Biochemist: The target is a DUF4390 domain-containing protein from Nitrospirota.

Target sequence: MFTIDGFATEIPIVDVKINNNDIHVRTSVKPDAKFIEDMNNGLSKELTFYIDLFRTWSIWPDEFVTGKKLIKILKSNPIKREYVAINIDGNMHIEKRFKNLESMLEWIMNITDIKITNIKELEPGDYFVRVTVDSRIRKLPPVIGYFLFFVPEKEFSVSKDSQKFEINKR

Starting minibinder: SDVLERIRIMGLKGAYIHIRVEEDDDPDYAEVGVYLSTSPDPNGPSIELKRSRVPDEDLDDFVEGSVKEAQDLLEKLDRQ

The predicted pose of the binder on its target:
Amino acid sequence: MFTIDGFATEIPIVDVKINNNDIHVRTSVKPDAKFIEDMNNGLSKELTFYIDLFRTWSIWPDEFVTGKKLIKILKSNPIKREYVAINIDGNMHIEKRFKNLESMLEWIMNITDIKITNIKELEPGDYFVRVTVDSRIRKLPPVIGYFLFFVPEKEFSVSKDSQKFEINKR
Amino acid sequence: SDVLERIRIMGLKGAYIHIRVEEDDDPDYAEVGVYLSTSPDPNGPSIELKRSRVPDEDLDDFVEGSVKEAQDLLEKLDRQ
Repeated sequence: MFTIDGFATEIPIVDVKINNNDIHVRTSVKPDAKFIEDMNNGLSKELTFYIDLFRTWSIWPDEFVTGKKLIKILKSNPIKREYVAINIDGNMHIEKRFKNLESMLEWIMNITDIKITNIKELEPGDYFVRVTVDSRIRKLPPVIGYFLFFVPEKEFSVSKDSQKFEINKR
Repeated sequence: SDVLERIRIMGLKGAYIHIRVEEDDDPDYAEVGVYLSTSPDPNGPSIELKRSRVPDEDLDDFVEGSVKEAQDLLEKLDRQ
């Protein structure tokens, strides 16, 4: 019996916790079947995670406060069973090697805990976190003799907001 | 060396901290290398700070600590 799953990549969770006055985010990406198929065919993927804090207002547009950007590069060689994931947080690059696709996806697609800011730097008010994930596929240059350069092709962009939370006035 | 001097000039905000985690033959362990680099290219010029065999359960803490140590080193080099 087949269940019809979503064909689009999605963000199942954006959890926000405040720990020692720091705002911490837990989030993940559930890749669609095409993403998995591409990886099984040896394609490389580049994901960009934007983890942005917004302040919400009753009569004003939401205000961007601060954010973090993570770049995640996934490289697949299924013939040699070599899988490499790179997490890029500014100038910090963490590269991990895997023997199978499933282990690589579990590691790179889950952000268990990321600190975005300290509440002491925030005004009291209502806030939420928006996670945006953009995916690009890198293709080989078509022909150098025509002065064309490799351009990554955008695959998808998805977003999810956390529950609203209040920063206390006390 | 030229690489170290470039890293010192780039400082905390410019130099790259690369951490490479390799699978160990024992699935309960990982092999971790920590590097300072002048380039985002993982094969670019770099200096190895340390290499360790780390229990998988300690991996996240080890990586976090290693990043902090690398940042502290870069901060000290910048002051010279």

Structural biologist: Every structure and outcome here is computed, with predicted complexes judged at their interface, so nothing is measured.

Biochemist: The first trial gives the binder methionine in place of Ile17 and glutamate in place of Arg20 in its first strand, plus valine in place of Asp56 and leucine in place of Val67 in its second helix.

Structural biologist: It scores below the starting design, which remains the running best. Ile17 makes backbone hydrogen bonds with the target's Asn91 and His93, pairing strand to strand, and joins Val67 against the target's Met92. Arg20 only grazes the target's Glu95, where glutamate might be repelled. The variant has no reliable placement, leaving the cause open.

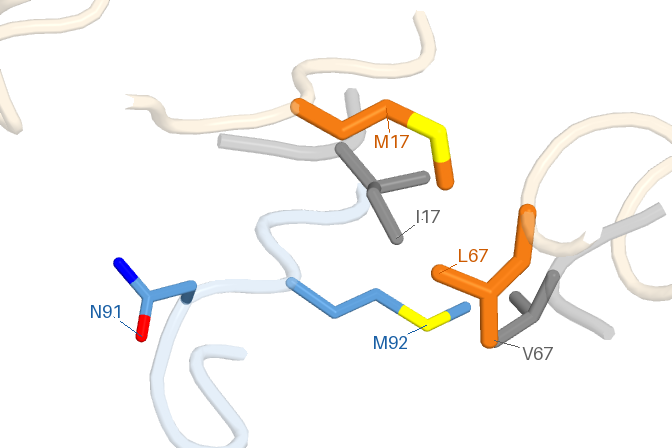
Positions 17 and 67 change to methionine and leucine near Asn91 and Met92, with old side chains gray, new ones orange and target residues blue. Here and below, any dashes link polar atoms that lie close in one sampled model; only those that persist from model to model count as bonds in the text.

Biochemist: What about leucine in place of Ala15, serine in place of Tyr16, aspartate in place of Glu23 and arginine in place of Val63?

Structural biologist: That also scores below the start, and its position is uncertain. Originally, strand residues Ala15 and Tyr16 meet the target's Asn91, loop residue Glu23 hydrogen-bonds to its Lys99 backbone, and helix residue Val63 rests against its Ile94. Arginine may suit that last, greasy contact poorly.

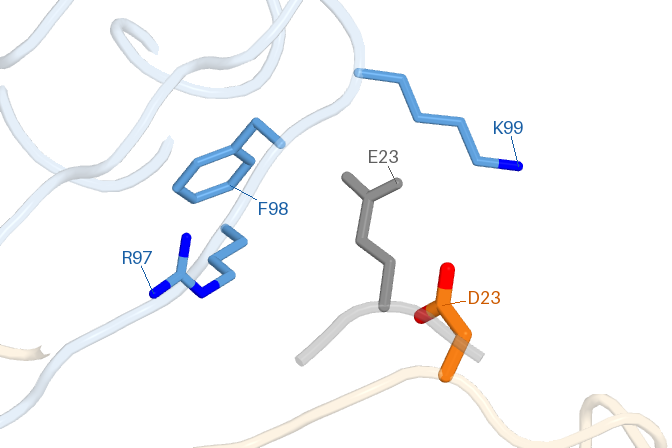
Aspartate in place of Glu23, beside the target's Arg97, Phe98 and Lys99.

Biochemist: And lysine in place of Ala15 with isoleucine in place of Val21, both in the first strand?

Structural biologist: This pair scores far above the start and becomes the running best. Position 15 keeps its backbone bond to the target's Asn91, while 21 still pairs with the target's Glu95 and Arg97 and leans on its Lys96. The binder's Gln71 now reaches the target's Met92. Isoleucine may cover the lysine's hydrocarbon stem more fully, but neither replacement is isolated.

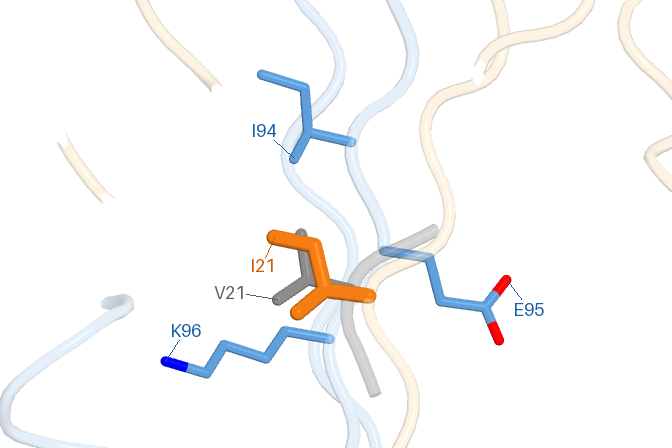
Isoleucine in place of Val21, with the target's Ile94, Glu95 and Lys96.

Biochemist: Next come serine in place of Met10, in the first helix, and glycine in place of Val67.

Structural biologist: The design scores above the running best, so both carry forward. Position 10 makes no consistent target contact either way. Glycine gives up most of valine's contact with the target's Met92, but the binder's Gln71 gains a hydrogen bond to the target's Asn91. Removing bulk might let the helix settle closer.

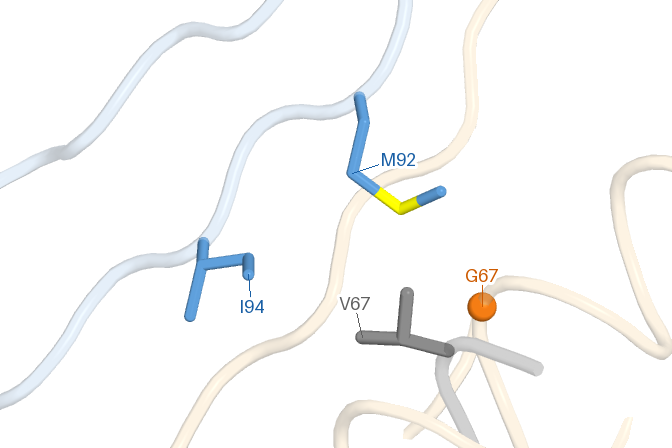
Glycine in place of Val67, near the target's Met92 and Ile94.

Biochemist: How do arginine in place of Tyr16 and leucine in place of Ile17 fare?

Structural biologist: They score far below the running best. Both strand positions keep their partners, but the binder's Gln71 loses touch with the target's Met92. Perhaps leucine, which branches farther from the backbone than isoleucine, fits differently around that methionine, though arginine could equally be responsible.

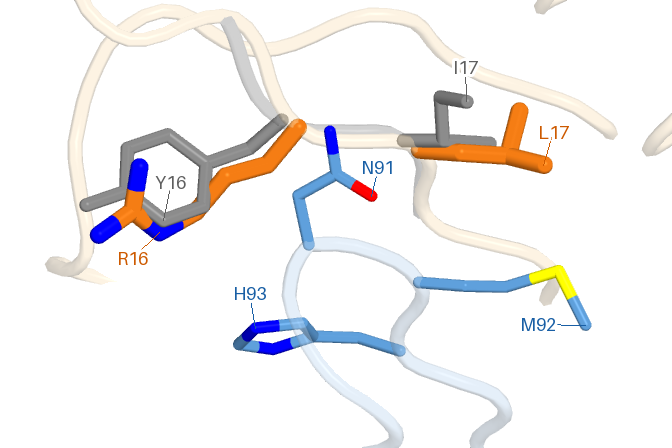
Arginine at 16 and leucine at 17, facing the target's Asn91, Met92 and His93.

Biochemist: Then alanine in place of Gly33, in the second strand, and glutamate in place of Asp56?

Structural biologist: The result scores about level with the running best, and neither is kept. Position 33 stays out of the interface, and the longer acid at 56 merely brushes the target's Lys96.

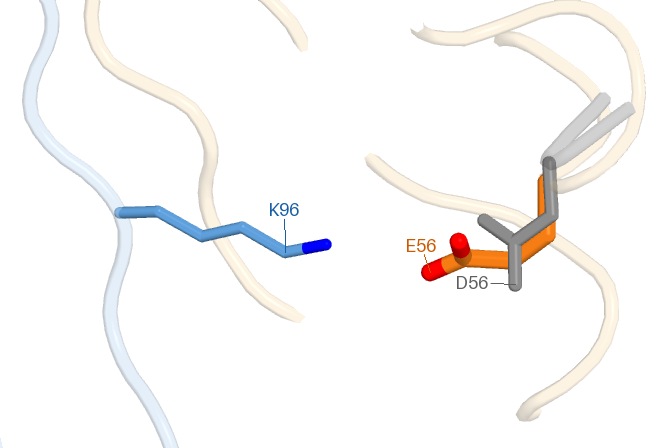
Glutamate in place of Asp56, near the target's Lys96.

Biochemist: Along the first strand, take histidine in place of Lys15, leucine in place of Tyr16, tyrosine in place of His18 and arginine in place of Ile19.

Structural biologist: That scores far below the running best, with no dependable docking. His18 normally lies against the target's His93. Ile19 pairs with the backbone of the target's His93 and Glu95 and covers its Ile94, so arginine would plausibly force a charge into a hydrophobic contact.

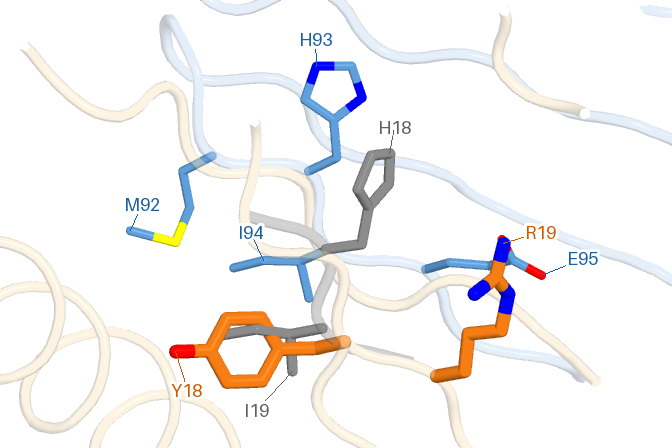
Tyrosine at 18 and arginine at 19, overlaid on the earlier pose beside target residues Met92 through Glu95.

Biochemist: What happens with tryptophan in place of Tyr16, leucine in place of Ile19, lysine in place of Arg20 and aspartate in place of Glu23?

Structural biologist: The set scores below the running best. Tryptophan and lysine keep the old contacts, and Leu19 preserves the pairing while also reaching the target's Met92. The shorter Asp23 only skims the target's Arg97 and Lys99, whereas glutamate rests against Lys99. That loosening may contribute.

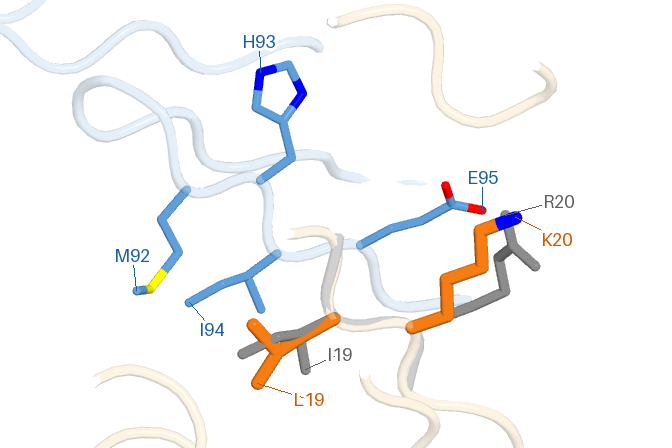
Leucine at 19 and lysine at 20, alongside target residues Met92 through Glu95.

Biochemist: Consider threonine in place of Ile17, phenylalanine in place of His18, valine in place of Ile21 and arginine in place of Glu23.

Structural biologist: Together they score far below the running best, and the prediction cannot place the binder securely. Threonine offers the target's Met92 less hydrophobic surface, and arginine brings positive charge toward its Arg97 and Lys99. Either could hurt, as could the other replacements.

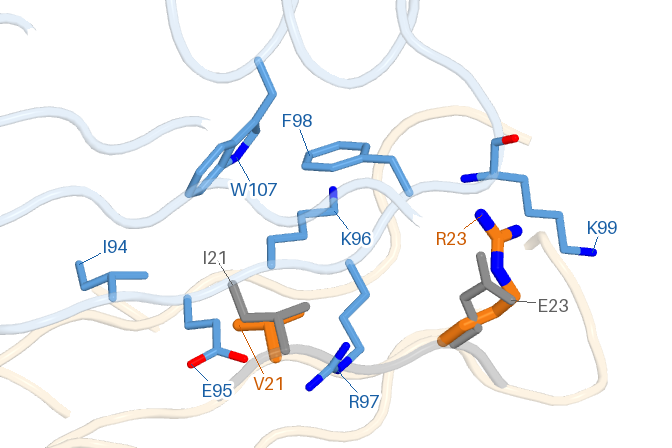
Valine at 21 and arginine at 23, superimposed on the earlier pose near target residues Ile94 through Lys99.

Biochemist: And phenylalanine in place of Tyr16, arginine in place of Glu23, arginine in place of Val63 and phenylalanine in place of Gly67?

Structural biologist: This variant scores far below the running best and docks differently. Phe67 lies against the target's Met92, but positions 16, 23 and 63 all lose their contacts. A large ring and a charge on the helix face may obstruct the original arrangement.

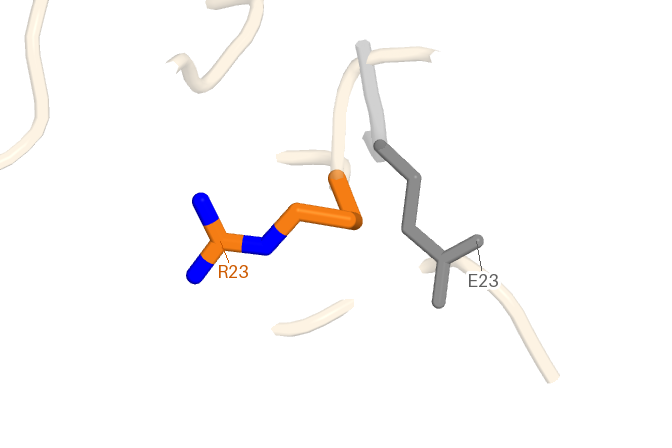
Arginine in place of Glu23, with the old binder overlaid on the new pose and no target residue close enough to draw.

Biochemist: Now valine in place of Ile17, leucine in place of Glu23, aspartate in place of Thr38 and isoleucine in place of Leu73.

Structural biologist: These score above the running best and all carry forward. Val17 preserves isoleucine's contacts. Leu23 spreads across the target's Arg97, Phe98 and Lys99, where glutamate meets only Lys99, although the binder's Tyr16 leaves the target's His93. Loop position 38 and helix position 73 have no regular target partners. Leucine's broader nonpolar contact is a plausible cause, but it is not tested alone.

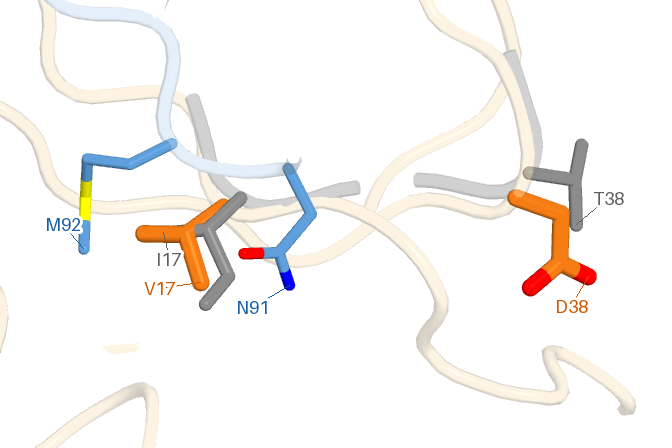
Valine at 17 and aspartate at 38, shown with the target's Asn91 and Met92.

Biochemist: What of threonine in place of Ile19 and isoleucine in place of Leu23?

Structural biologist: The pair scores far below the running best, without a trustworthy pose. Threonine is smaller and more polar, probably a poorer partner for the target's Ile94. Isoleucine might also lack leucine's fit against the target's Arg97 through Lys99.

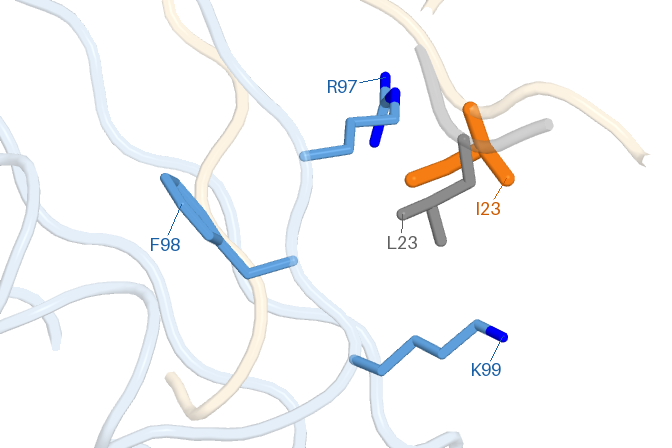
Isoleucine in place of Leu23, laid over the earlier pose beside the target's Arg97, Phe98 and Lys99.

Biochemist: Suppose we have alanine in place of Ile21 and, in the second helix, phenylalanine in place of Leu74.

Structural biologist: That design scores far below the running best. Ala21 keeps the same partners, and the binder's Asp56 even gains a salt bridge to the target's Lys96. However, position 74 loses its faint contact with the target's Asn91, and the binder's Gln71 lets go of both Asn91 and Met92. The helix may be sitting differently.

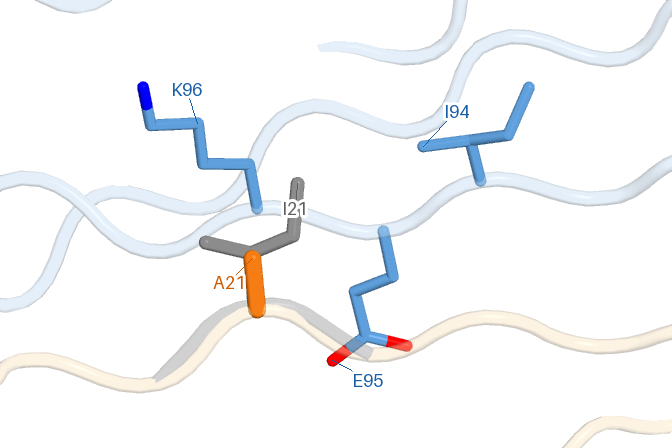
Alanine in place of Ile21, by the target's Ile94, Glu95 and Lys96.

Biochemist: How about phenylalanine in place of His18 with valine in place of Ile21?

Structural biologist: Again the design scores far below the running best, and its placement is unresolved. Valine at 21 pairs with the target in the starting design, so suspicion falls partly on phenylalanine, which lacks histidine's polar nitrogens beside the target's His93. These replacements never appear apart in a trial, so that remains an inference.

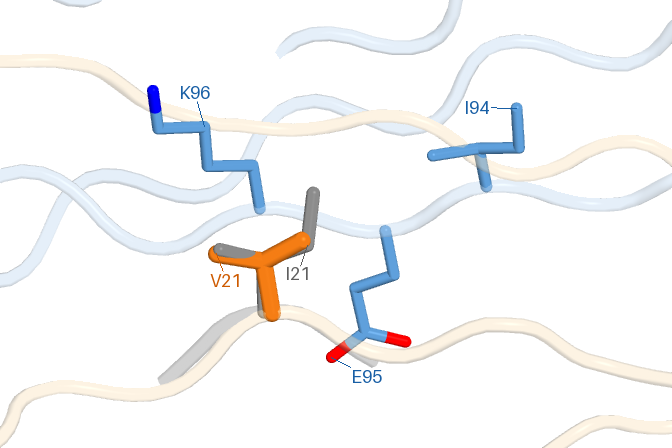
Valine in place of Ile21, overlaid on the earlier pose with the target's Ile94, Glu95 and Lys96.

Biochemist: And glutamine in place of Val17 with asparagine in place of Ile19?

Structural biologist: They score far below the running best. The binder shifts, and both positions lose their backbone pairing and hydrophobic contacts. Its Glu22 loses a salt bridge to the target's Arg97, and its Gln71 the bond to the target's Asn91. Polar amides probably suit the target's Met92 and Ile94 poorly.

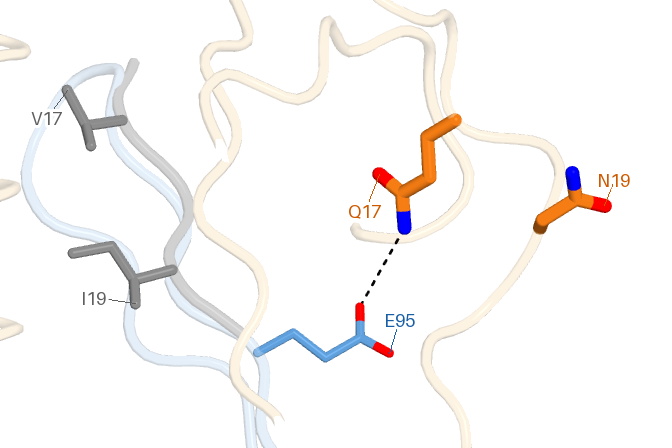
Glutamine at 17 and asparagine at 19, with the old binder superimposed on the new pose near the target's Glu95.

Biochemist: Which design comes out best overall?

Structural biologist: The one carrying Ser10, Lys15, Val17, Ile21, Leu23, Asp38, Gly67 and Ile73. It scores far above the start, with a confidently predicted interface.

Its sequence is: SDVLERIRISGLKGKYVHIRIELDDDPDYAEVGVYLSDSPDPNGPSIELKRSRVPDEDLDDFVEGSGKEAQDILEKLDRQ

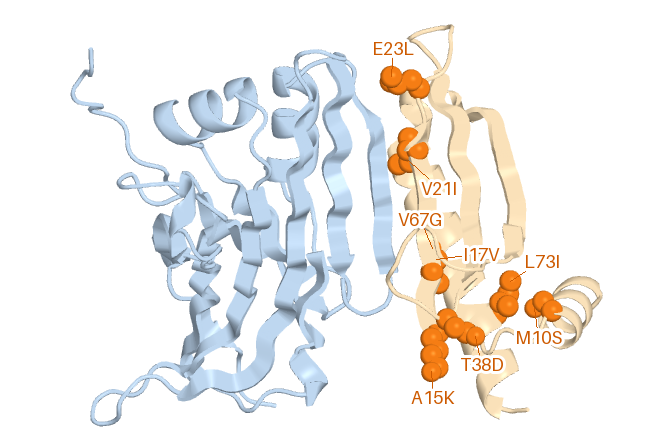
The final complex, with the target pale blue, the binder pale orange and side chains that differ from the start as orange spheres.

Biochemist: So what does this target want from a binder?

Structural biologist: The predictions favor a strand whose positions 17, 19 and 21 pair with the target's backbone from Asn91 to Arg97. They favor branched hydrophobic side chains there: valine or isoleucine at 17 against the target's Met92, and isoleucine at 19 and 21 against its Ile94 and Lys96. The best design also has Lys15 and Tyr16 at the target's Asn91, His18 against its His93, Glu22 bridging to its Arg97, and Leu23 across its Arg97 through Lys99. From the helix, Val63 covers the target's Ile94, position 67 is small, and Gln71 reaches the target's Asn91 and Met92.

The predictions argue against polar or charged side chains at 17 and 19, phenylalanine or tyrosine at 18, and arginine at 23 or 63. Since every trial combines replacements, these preferences describe combinations more firmly than individual residues.